# Side-chain changes in a minibinder against a polymerase nucleotidyl transferase domain-containing protein

Target, from Pseudomonadota: MTAGEIATYLLGSCRSLEQFEAYMFGSALRGIGEDVDILVVGPGGEALLQLKRELRAAGEFLPLHVLYMLPSEERRTDFVARQKCVPLRRLMAAVES

Starting binder, 90 residues: SRRVFEQLEALLRELGEAVKRAARDPELVDISGEAGLYLIRQEAKAKDRAAAIEALRTRLDIAESLVAGSAEGERIVAEYRRRLERIARQ

Predicted complex (target, then binder):
Amino acid sequence: MTAGEIATYLLGSCRSLEQFEAYMFGSALRGIGEDVDILVVGPGGEALLQLKRELRAAGEFLPLHVLYMLPSEERRTDFVARQKCVPLRRLMAAVES
Amino acid sequence: SRRVFEQLEALLRELGEAVKRAARDPELVDISGEAGLYLIRQEAKAKDRAAAIEALRTRLDIAESLVAGSAEGERIVAEYRRRLERIARQ
């Protein structure tokens, strides 16, 4: 599956992602390697627990490696910029256009 | 050196286990810890000791917020912050 196909699948199957900023990073963006690196940034609590259940189910079909950050953590580490993360919605939009 | 990065990884894993008992949401501690390990390992590959120490300082700040309101949790975070600063002075 391409990065855009993966993003479309995740956004369609994991409805709780609407409450998070979700990104792909790492070698999956280059079509290299097996693991699909995903970053989710957003609130904890019940929203995160539900998202974890959805991502675990999606992980049966994709080799997901999911990292989670609070918004304050992403801001402090500048992870999105440093790792050149790409929003899943941008990847999905590229396929659909 | 490699020894410092190994100490930082061990400290982060120990912190995660210790904080889980005091945190309201233990699963959030697990997921947040994975991001910390990833960052420390990236800085180890780059041989950037100062960046790795700063990554762990950020994780301690997050752990502090996850245990806010728990005296035991706050003691745990303070203990691990002291250990980190000892490592930073090596």
């Amino acid at each position: 599956m391409t990065a855009g196909e993966i993003a479309t699948y995740l956004l369609g199957s994991c409805r709780s992602l609407e409450q998070f900023e979700a990104y792909m990073f790492g070698s999956a963006l280059r079509g290299i390697g097996e693991d699909v690196d995903i970053l989710v940034v957003g609130p904890g609590g019940e929203a995160l627990l539900q998202l974890k259940r959805e991502l675990r189910a999606a992980g049966e079909f994709l080799p997901l490696h999911v990292l989670y950050m609070l918004p304050s953590e992403e801001r402090r580490t500048d992870f999105v910029a440093r790792q050149k993360c790409v929003p899943l919605r941008r990847l999905m939009a590229a396929v659909e256009s | 050196s490699r020894r410092v990065f190994e100490q930082l990884e061990a400290l982060l894993r120990e912190l995660g286990e210790a904080v889980k008992r005091a945190a309201r949401d233990p699963e959030l501690v697990d997921i947040s810890g994975e991001a910390g390990l990833y960052l420390i390992r990236q800085e180890a590959k780059a041989k950037d000791r100062a960046a790795a120490i700063e990554a762990l300082r950020t994780r301690l700040d997050i752990a502090e917020s996850l245990v806010a309101g728990s005296a035991e949790g706050e003691r745990i975070v303070a203990e691990y912050r002291r250990r980190l600063e000892r490592i930073a002075r090596q």

The site combined hydrophobic target residues (F25, L48, L67, Y68, M69, F79) with charged ones (K52, E73, R76, R82). Binder helix 2 covered most of the hydrophobic surface, while helix 3 faced target E73 and R76. All structures and outcomes were computed, and none was confirmed by experiment.

Every change refers to the binder. Each variant was built on, and compared with, the best design up to that point, termed the baseline.

## 1. I31F + Y38M + I62M

Following I31F + Y38M + I62M, predicted affinity for the target decreased relative to the starting design, which remained the baseline. In helix 2, I31 had rested against target L48, K52 and Y68, and Y38 against target F25, L67, F79 and Q83. In helix 3, I62 had touched target E73. The variant could not be placed reliably, so its contacts were unknown. Added bulk at 31 or loss of the ring at 38 may have spoiled the fit.

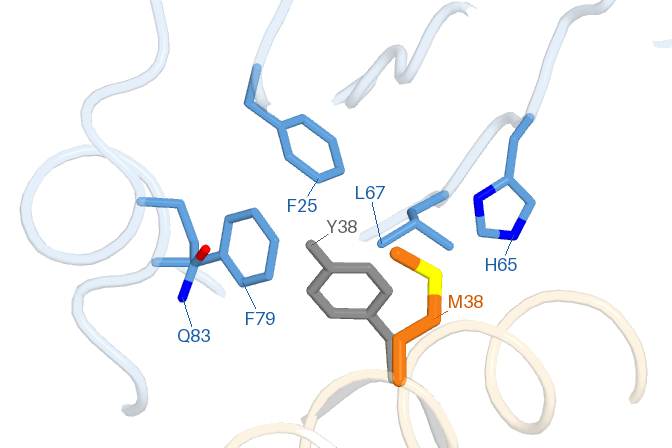
Y38M overlaid on the earlier pose near target F25, L67, F79 and Q83, with the old side chain gray, the new one orange and target residues blue. Here and below, any dashes link polar atoms that lie close in one sampled model; the text follows the consensus of the predictions, so the two can differ.

## 2. R57D + R59F + A68K

There was reason to expect that R57D + R59F + A68K made binding stronger, and this variant became the baseline. In helix 3, R57 had lacked a stable contact, whereas D57 formed a salt bridge with target R76. F59 gave up the bridge from R59 to target E73, and binder loop position 68 stayed unengaged. Elsewhere, binder S32 gained a hydrogen bond to target E73, and binder D48 paired with target R82. Charge matching at 57 was a plausible but unisolated cause.

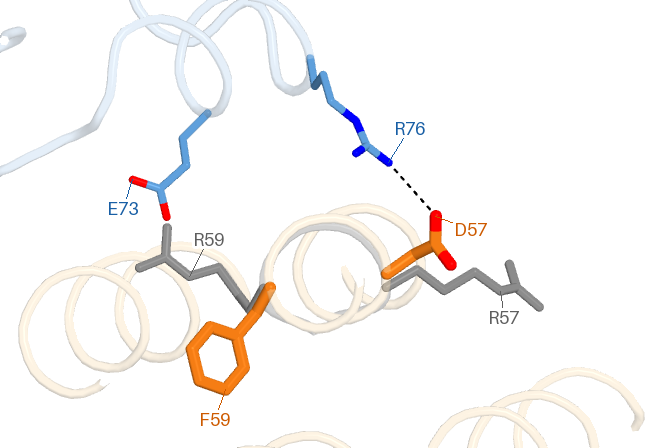
R59F and R57D with target E73 and R76.

## 3. L39R + E43Q + D57S

Here L39R + E43Q + D57S lowered predicted binding sharply and was discarded. L39 had lain against target M69, T77 and F79, while E43 and D57 had paired with target R82 and R76, respectively. No dependable binding mode emerged. Placing a charge on a largely nonpolar patch and neutralizing the partners of the target arginines could each have contributed.

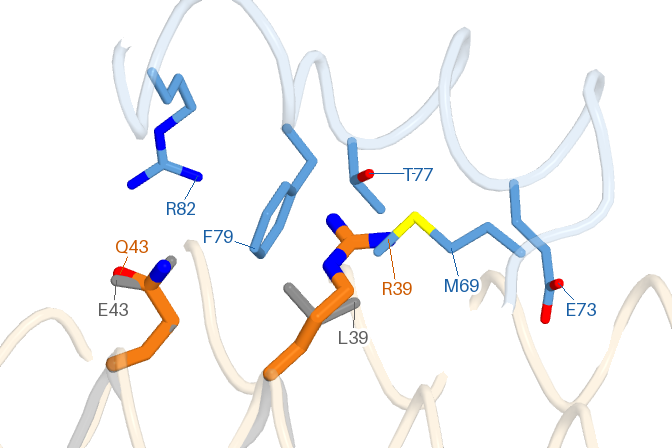
L39R and E43Q superposed on the earlier pose, with target M69, T77, F79 and R82.

## 4. A46R + I62R + A78E

Modelled affinity following A46R + I62R + A78E increased, and all three changes were carried forward. R62 kept the contact of I62 with target L70 and turned its contact with target E73 into a salt bridge, consistent with arginine's long aliphatic stem and charged tip. In helix 2, R46 reached target R82, which A46 had not, lying along it and hydrogen bonding to its backbone despite the like charges. Position 78, in helix 4, remained uninvolved.

Binder Y38 and Q42 also picked up target Q83, binder T58 shifted from target R76 to T77, and the hydrogen bond from binder S32 disappeared. Credit could not be assigned to any one change.

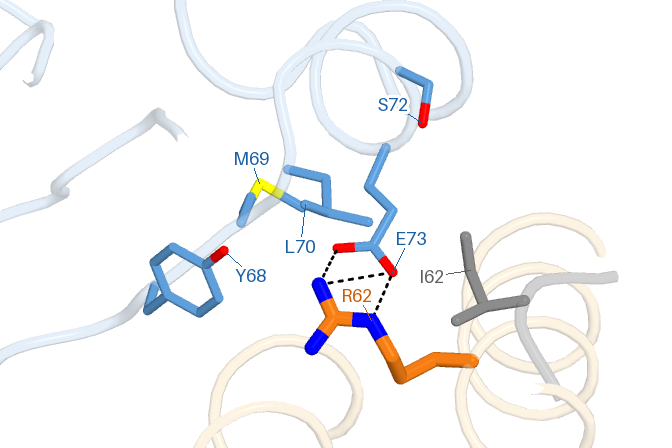
I62R with target M69, L70 and E73.

## 5. Y38F + Q42E + R62D

Y38F + Q42E + R62D was expected to make binding much weaker, so the baseline stood. The variant, which had no trustworthy pose, removed the hydroxyl of Y38 and put a charge where Q42 had met target Q83. It also replaced the partner of target E73 with an acid. Repulsion there was a reasonable explanation, so the result did not show that the hydroxyl was essential.

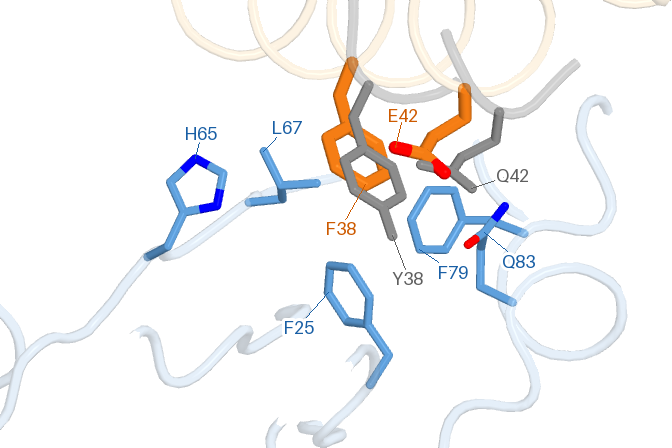
Y38F and Q42E with target F25, L67, F79 and Q83.

## 6. A35L

On its own, A35L lowered predicted binding greatly and was not retained. A35, in helix 2, had only grazed target L67 and Y68, and with leucine the complex could not be modelled with confidence. The light contact of alanine probably reflected a tight gap between helix and target, with no room for a larger side chain.

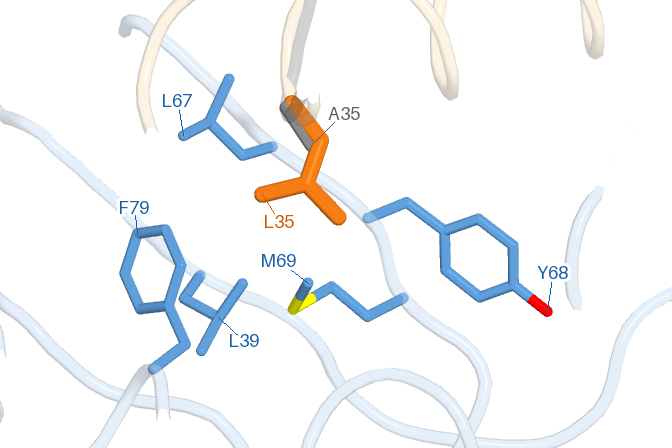
A35L laid onto the earlier pose, with target L67, Y68, M69 and F79.

## 7. A51D + A55H + D57E

Predicted affinity following A51D + A55H + D57E, all in helix 3, fell far below that of the baseline, which was kept. D51 formed a salt bridge with target R82 and H55 settled against target T77, where the alanines had made only marginal contact. However, E57 lost the bridge of D57 to target R76, despite keeping its charge.

Binder E27 gained contact with target L49, and T58 with target R76. Meanwhile binder Q42 left target Q83, and binder R46 and D48 lost their hydrogen bond and salt bridge to target R82. The new contacts appeared to come at the expense of more useful ones.

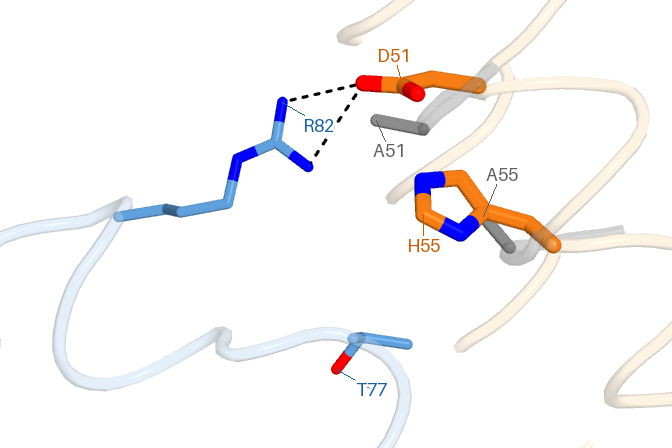
A55H and A51D with target T77 and R82.

## 8. Y38L + R46E + R62Y

There was reason to expect far weaker binding from Y38L + R46E + R62Y, which gave no credible complex and was dropped. L38 removed the ring that had met target F25 and F79, and Y62 could not supply a positive charge for target E73. E46 might seem a natural partner for target R82, but R46 had bonded to its backbone, and glutamate cannot donate such a hydrogen bond.

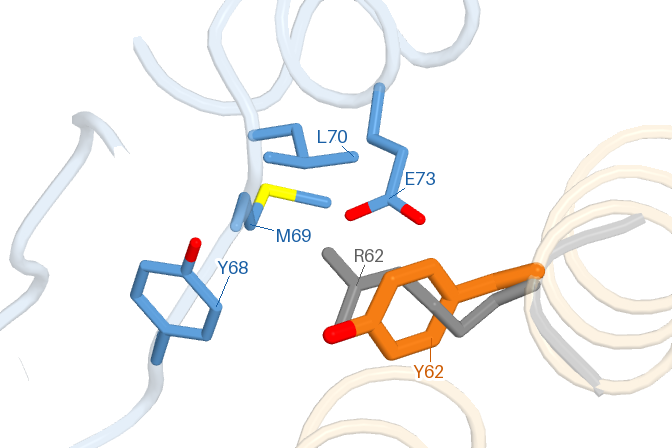
R62Y overlaid on the earlier pose, with target M69, L70 and E73.

## 9. L39W + E43A

Here L39W + E43A lowered modelled binding substantially, leaving the baseline unchanged. L39 had fitted against target T77 and F79, and E43 had paired with target R82. The variant's position on the target was unresolved. Tryptophan may have been too bulky, although loss of the E43 charge, as in variant 3, could also have explained the result.

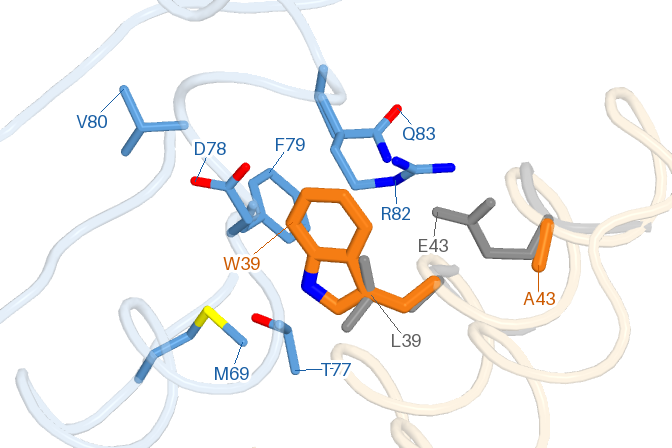
L39W and E43A superposed on the earlier pose, with target T77, F79 and R82.

## 10. I31M

Computed affinity following I31M increased, establishing a new baseline. In the preceding baseline, I31 had contacted only target Y68. M31 reached target K52, V66 and Y68, and its backbone hydrogen bonded to that of Y68. Binder D25 gained a salt bridge with target K52, L28 met target L48, and T58 touched target R76. Unbranched, flexible methionine probably let the helix sit more closely against this target strand, which the rigid phenylalanine of variant 1 may not have allowed.

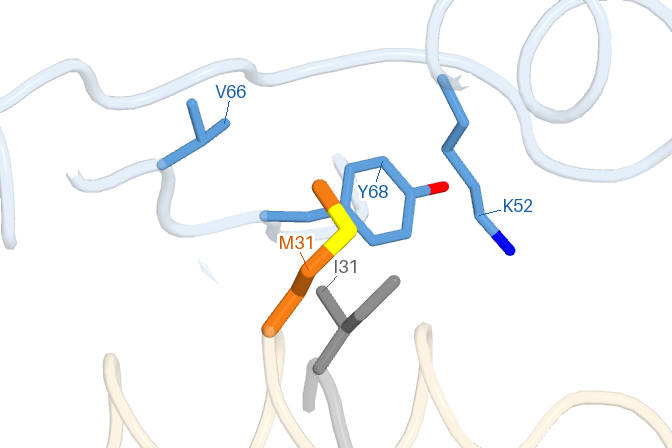
I31M with target K52, V66 and Y68.

## 11. Q42E + D61S

Q42E + D61S was expected to make binding weaker and was not adopted. E42 touched target Q83 as Q42 had. In helix 3, S61 replaced the salt bridge between D61 and target R76 with a hydrogen bond. Losing that charge pairing was the likelier cause, although a cost from the new charge at 42 could not be excluded.

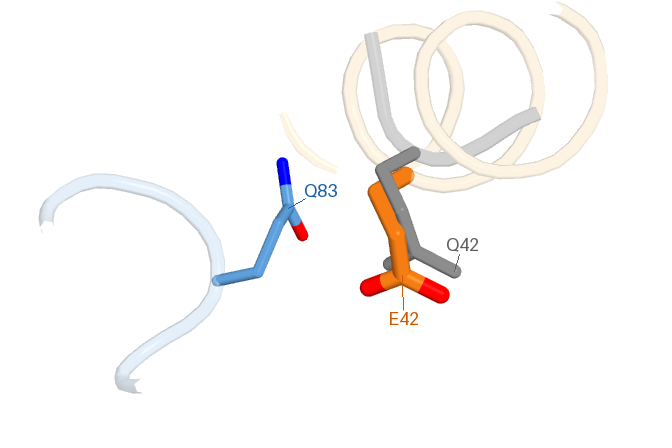
Q42E with target Q83.

## 12. A35G + Q42R + D57R

Here A35G + Q42R + D57R lowered predicted binding by a wide margin and was set aside. G35 retained little of alanine's contact with target L67, and glycine also tends to destabilize helices. R57 only brushed target R76, replacing a salt bridge with a like charge. R42 added a hydrogen bond to target Q83, but binder L39 lost touch with Q83, and binder R46 no longer lay along target R82. The added bond apparently did not offset these losses.

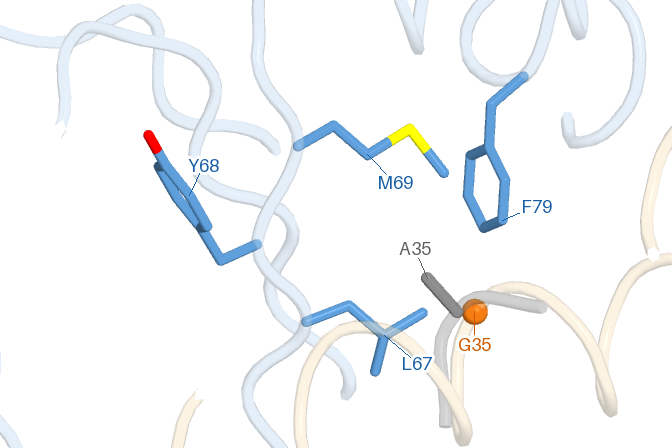
A35G with target L67, Y68, M69 and F79.

## 13. L39A + R46E + A55Q

Predicted affinity following L39A + R46E + A55Q decreased steeply, and the baseline was retained. No reliable placement was found. Alanine was probably too short to cover target T77, F79 and Q83 as L39 had. E46 again removed the donor to the backbone of target R82, while Q55 added bulk where A55 had skimmed target T77.

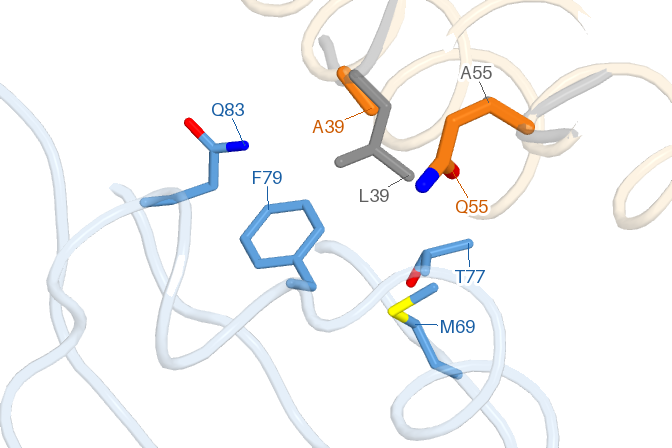
L39A and A55Q laid onto the earlier pose, with target T77, F79 and Q83.

## 14. K20A + E54R

There was reason to expect that K20A + E54R made binding stronger, and both changes entered the baseline. Position 20, in helix 1, had no lasting target contact before or after. In helix 3, R54 stayed against target R76 but exchanged the salt bridge of E54 for a hydrogen bond to its backbone. With binder D57 and D61 already offering negative charge, a backbone bond may have been worth more than another acid. An indirect effect of K20A remained possible.

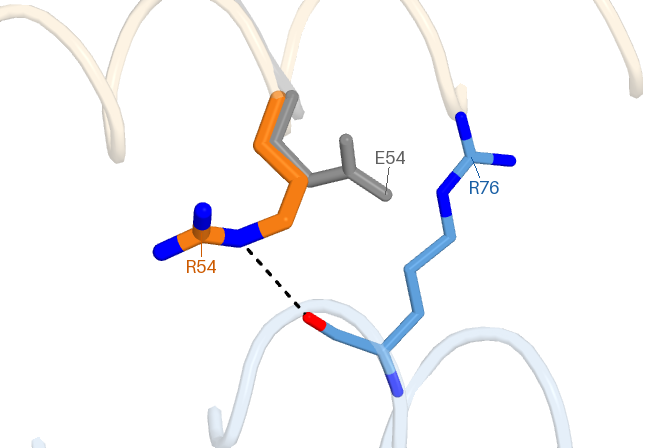
E54R with target R76.

## 15. A35V + R46Y

Here A35V + R46Y lowered computed binding markedly and was not kept. The model gave no convincing arrangement of the complex. Branched valine may have crowded target L67, where A35 had fitted, in keeping with A35L. Tyrosine may also have been unable to reproduce the hold of R46 on target R82.

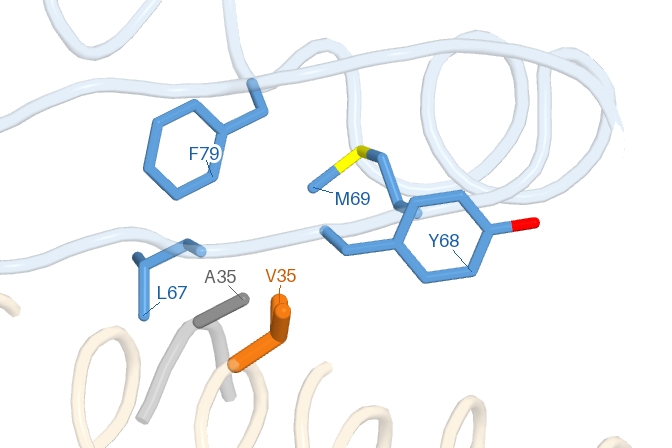
A35V with target L67, Y68, M69 and F79.

## 16. A35F + Y38N + R46D

Modelled affinity following A35F + Y38N + R46D decreased greatly, and this variant, lacking a well-defined pose, was discarded. F35 put a large ring where A35 had met target L67. N38 removed the ring that had covered target F25, F79 and Q83, and D46 removed the donor to target R82. Any of these could have contributed.

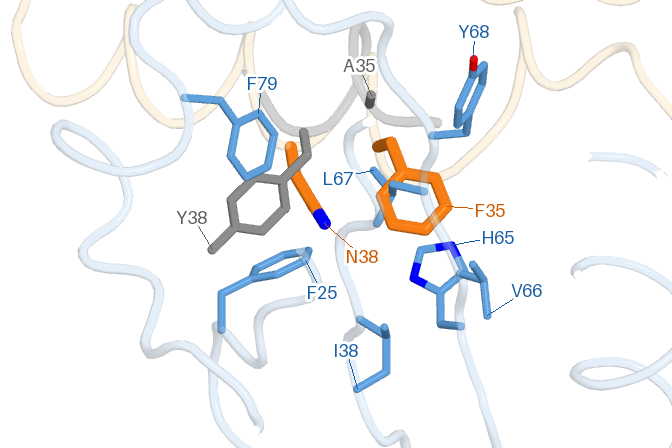
A35F and Y38N overlaid on the earlier pose, with target F25, L67, Y68 and F79.

## Final design and preferences of the target

The best design was variant 14, carrying K20A + I31M + A46R + E54R + R57D + R59F + I62R + A68K + A78E. Its interface was modelled confidently, and its predicted binding was far better than that of the starting design.

Final binder: SRRVFEQLEALLRELGEAVARAARDPELVDMSGEAGLYLIRQEAKRKDRAAAIRALDTFLDRAESLVKGSAEGERIVEEYRRRLERIARQ

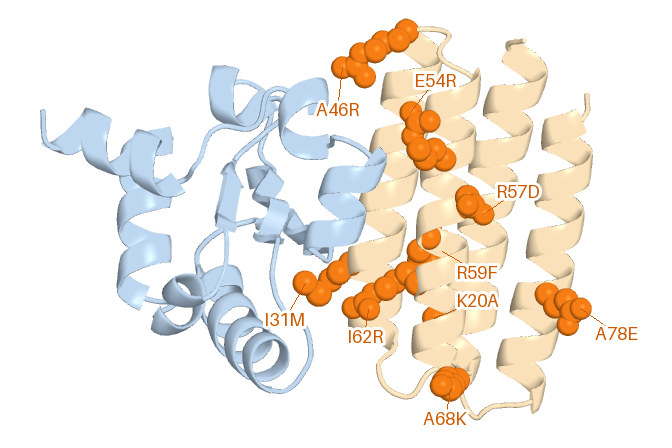
The whole final complex, with the target pale blue, the binder pale orange and side chains that differ from the start as orange spheres.

The predictions favored a closely fitted helix 2: flexible methionine at 31 against target V66 and Y68, small alanine at 35 against target L67, and tyrosine at 38 and leucine at 39 around target F79. Only the preferences at 31 and 35 were tested by single changes; the others were inferred from combinations.

Around this core, the predictions favored acids at binder 43 and 48 for target R82, aspartates at 57 and 61 for target R76, and arginine at 62 for target E73. Binder D25 and E27 paired with target K52. Arginines at 46 and 54 reached the backbones of target R82 and R76, so charge alone was an incomplete guide.

The predictions argued against enlarging position 35, replacing Y38, L39, R46 or R62, and removing the acids at 43, 57 and 61. Even lengthening D57 to glutamate, or adding contacts at 51 and 55 at the expense of existing ones, accompanied much weaker predicted binding.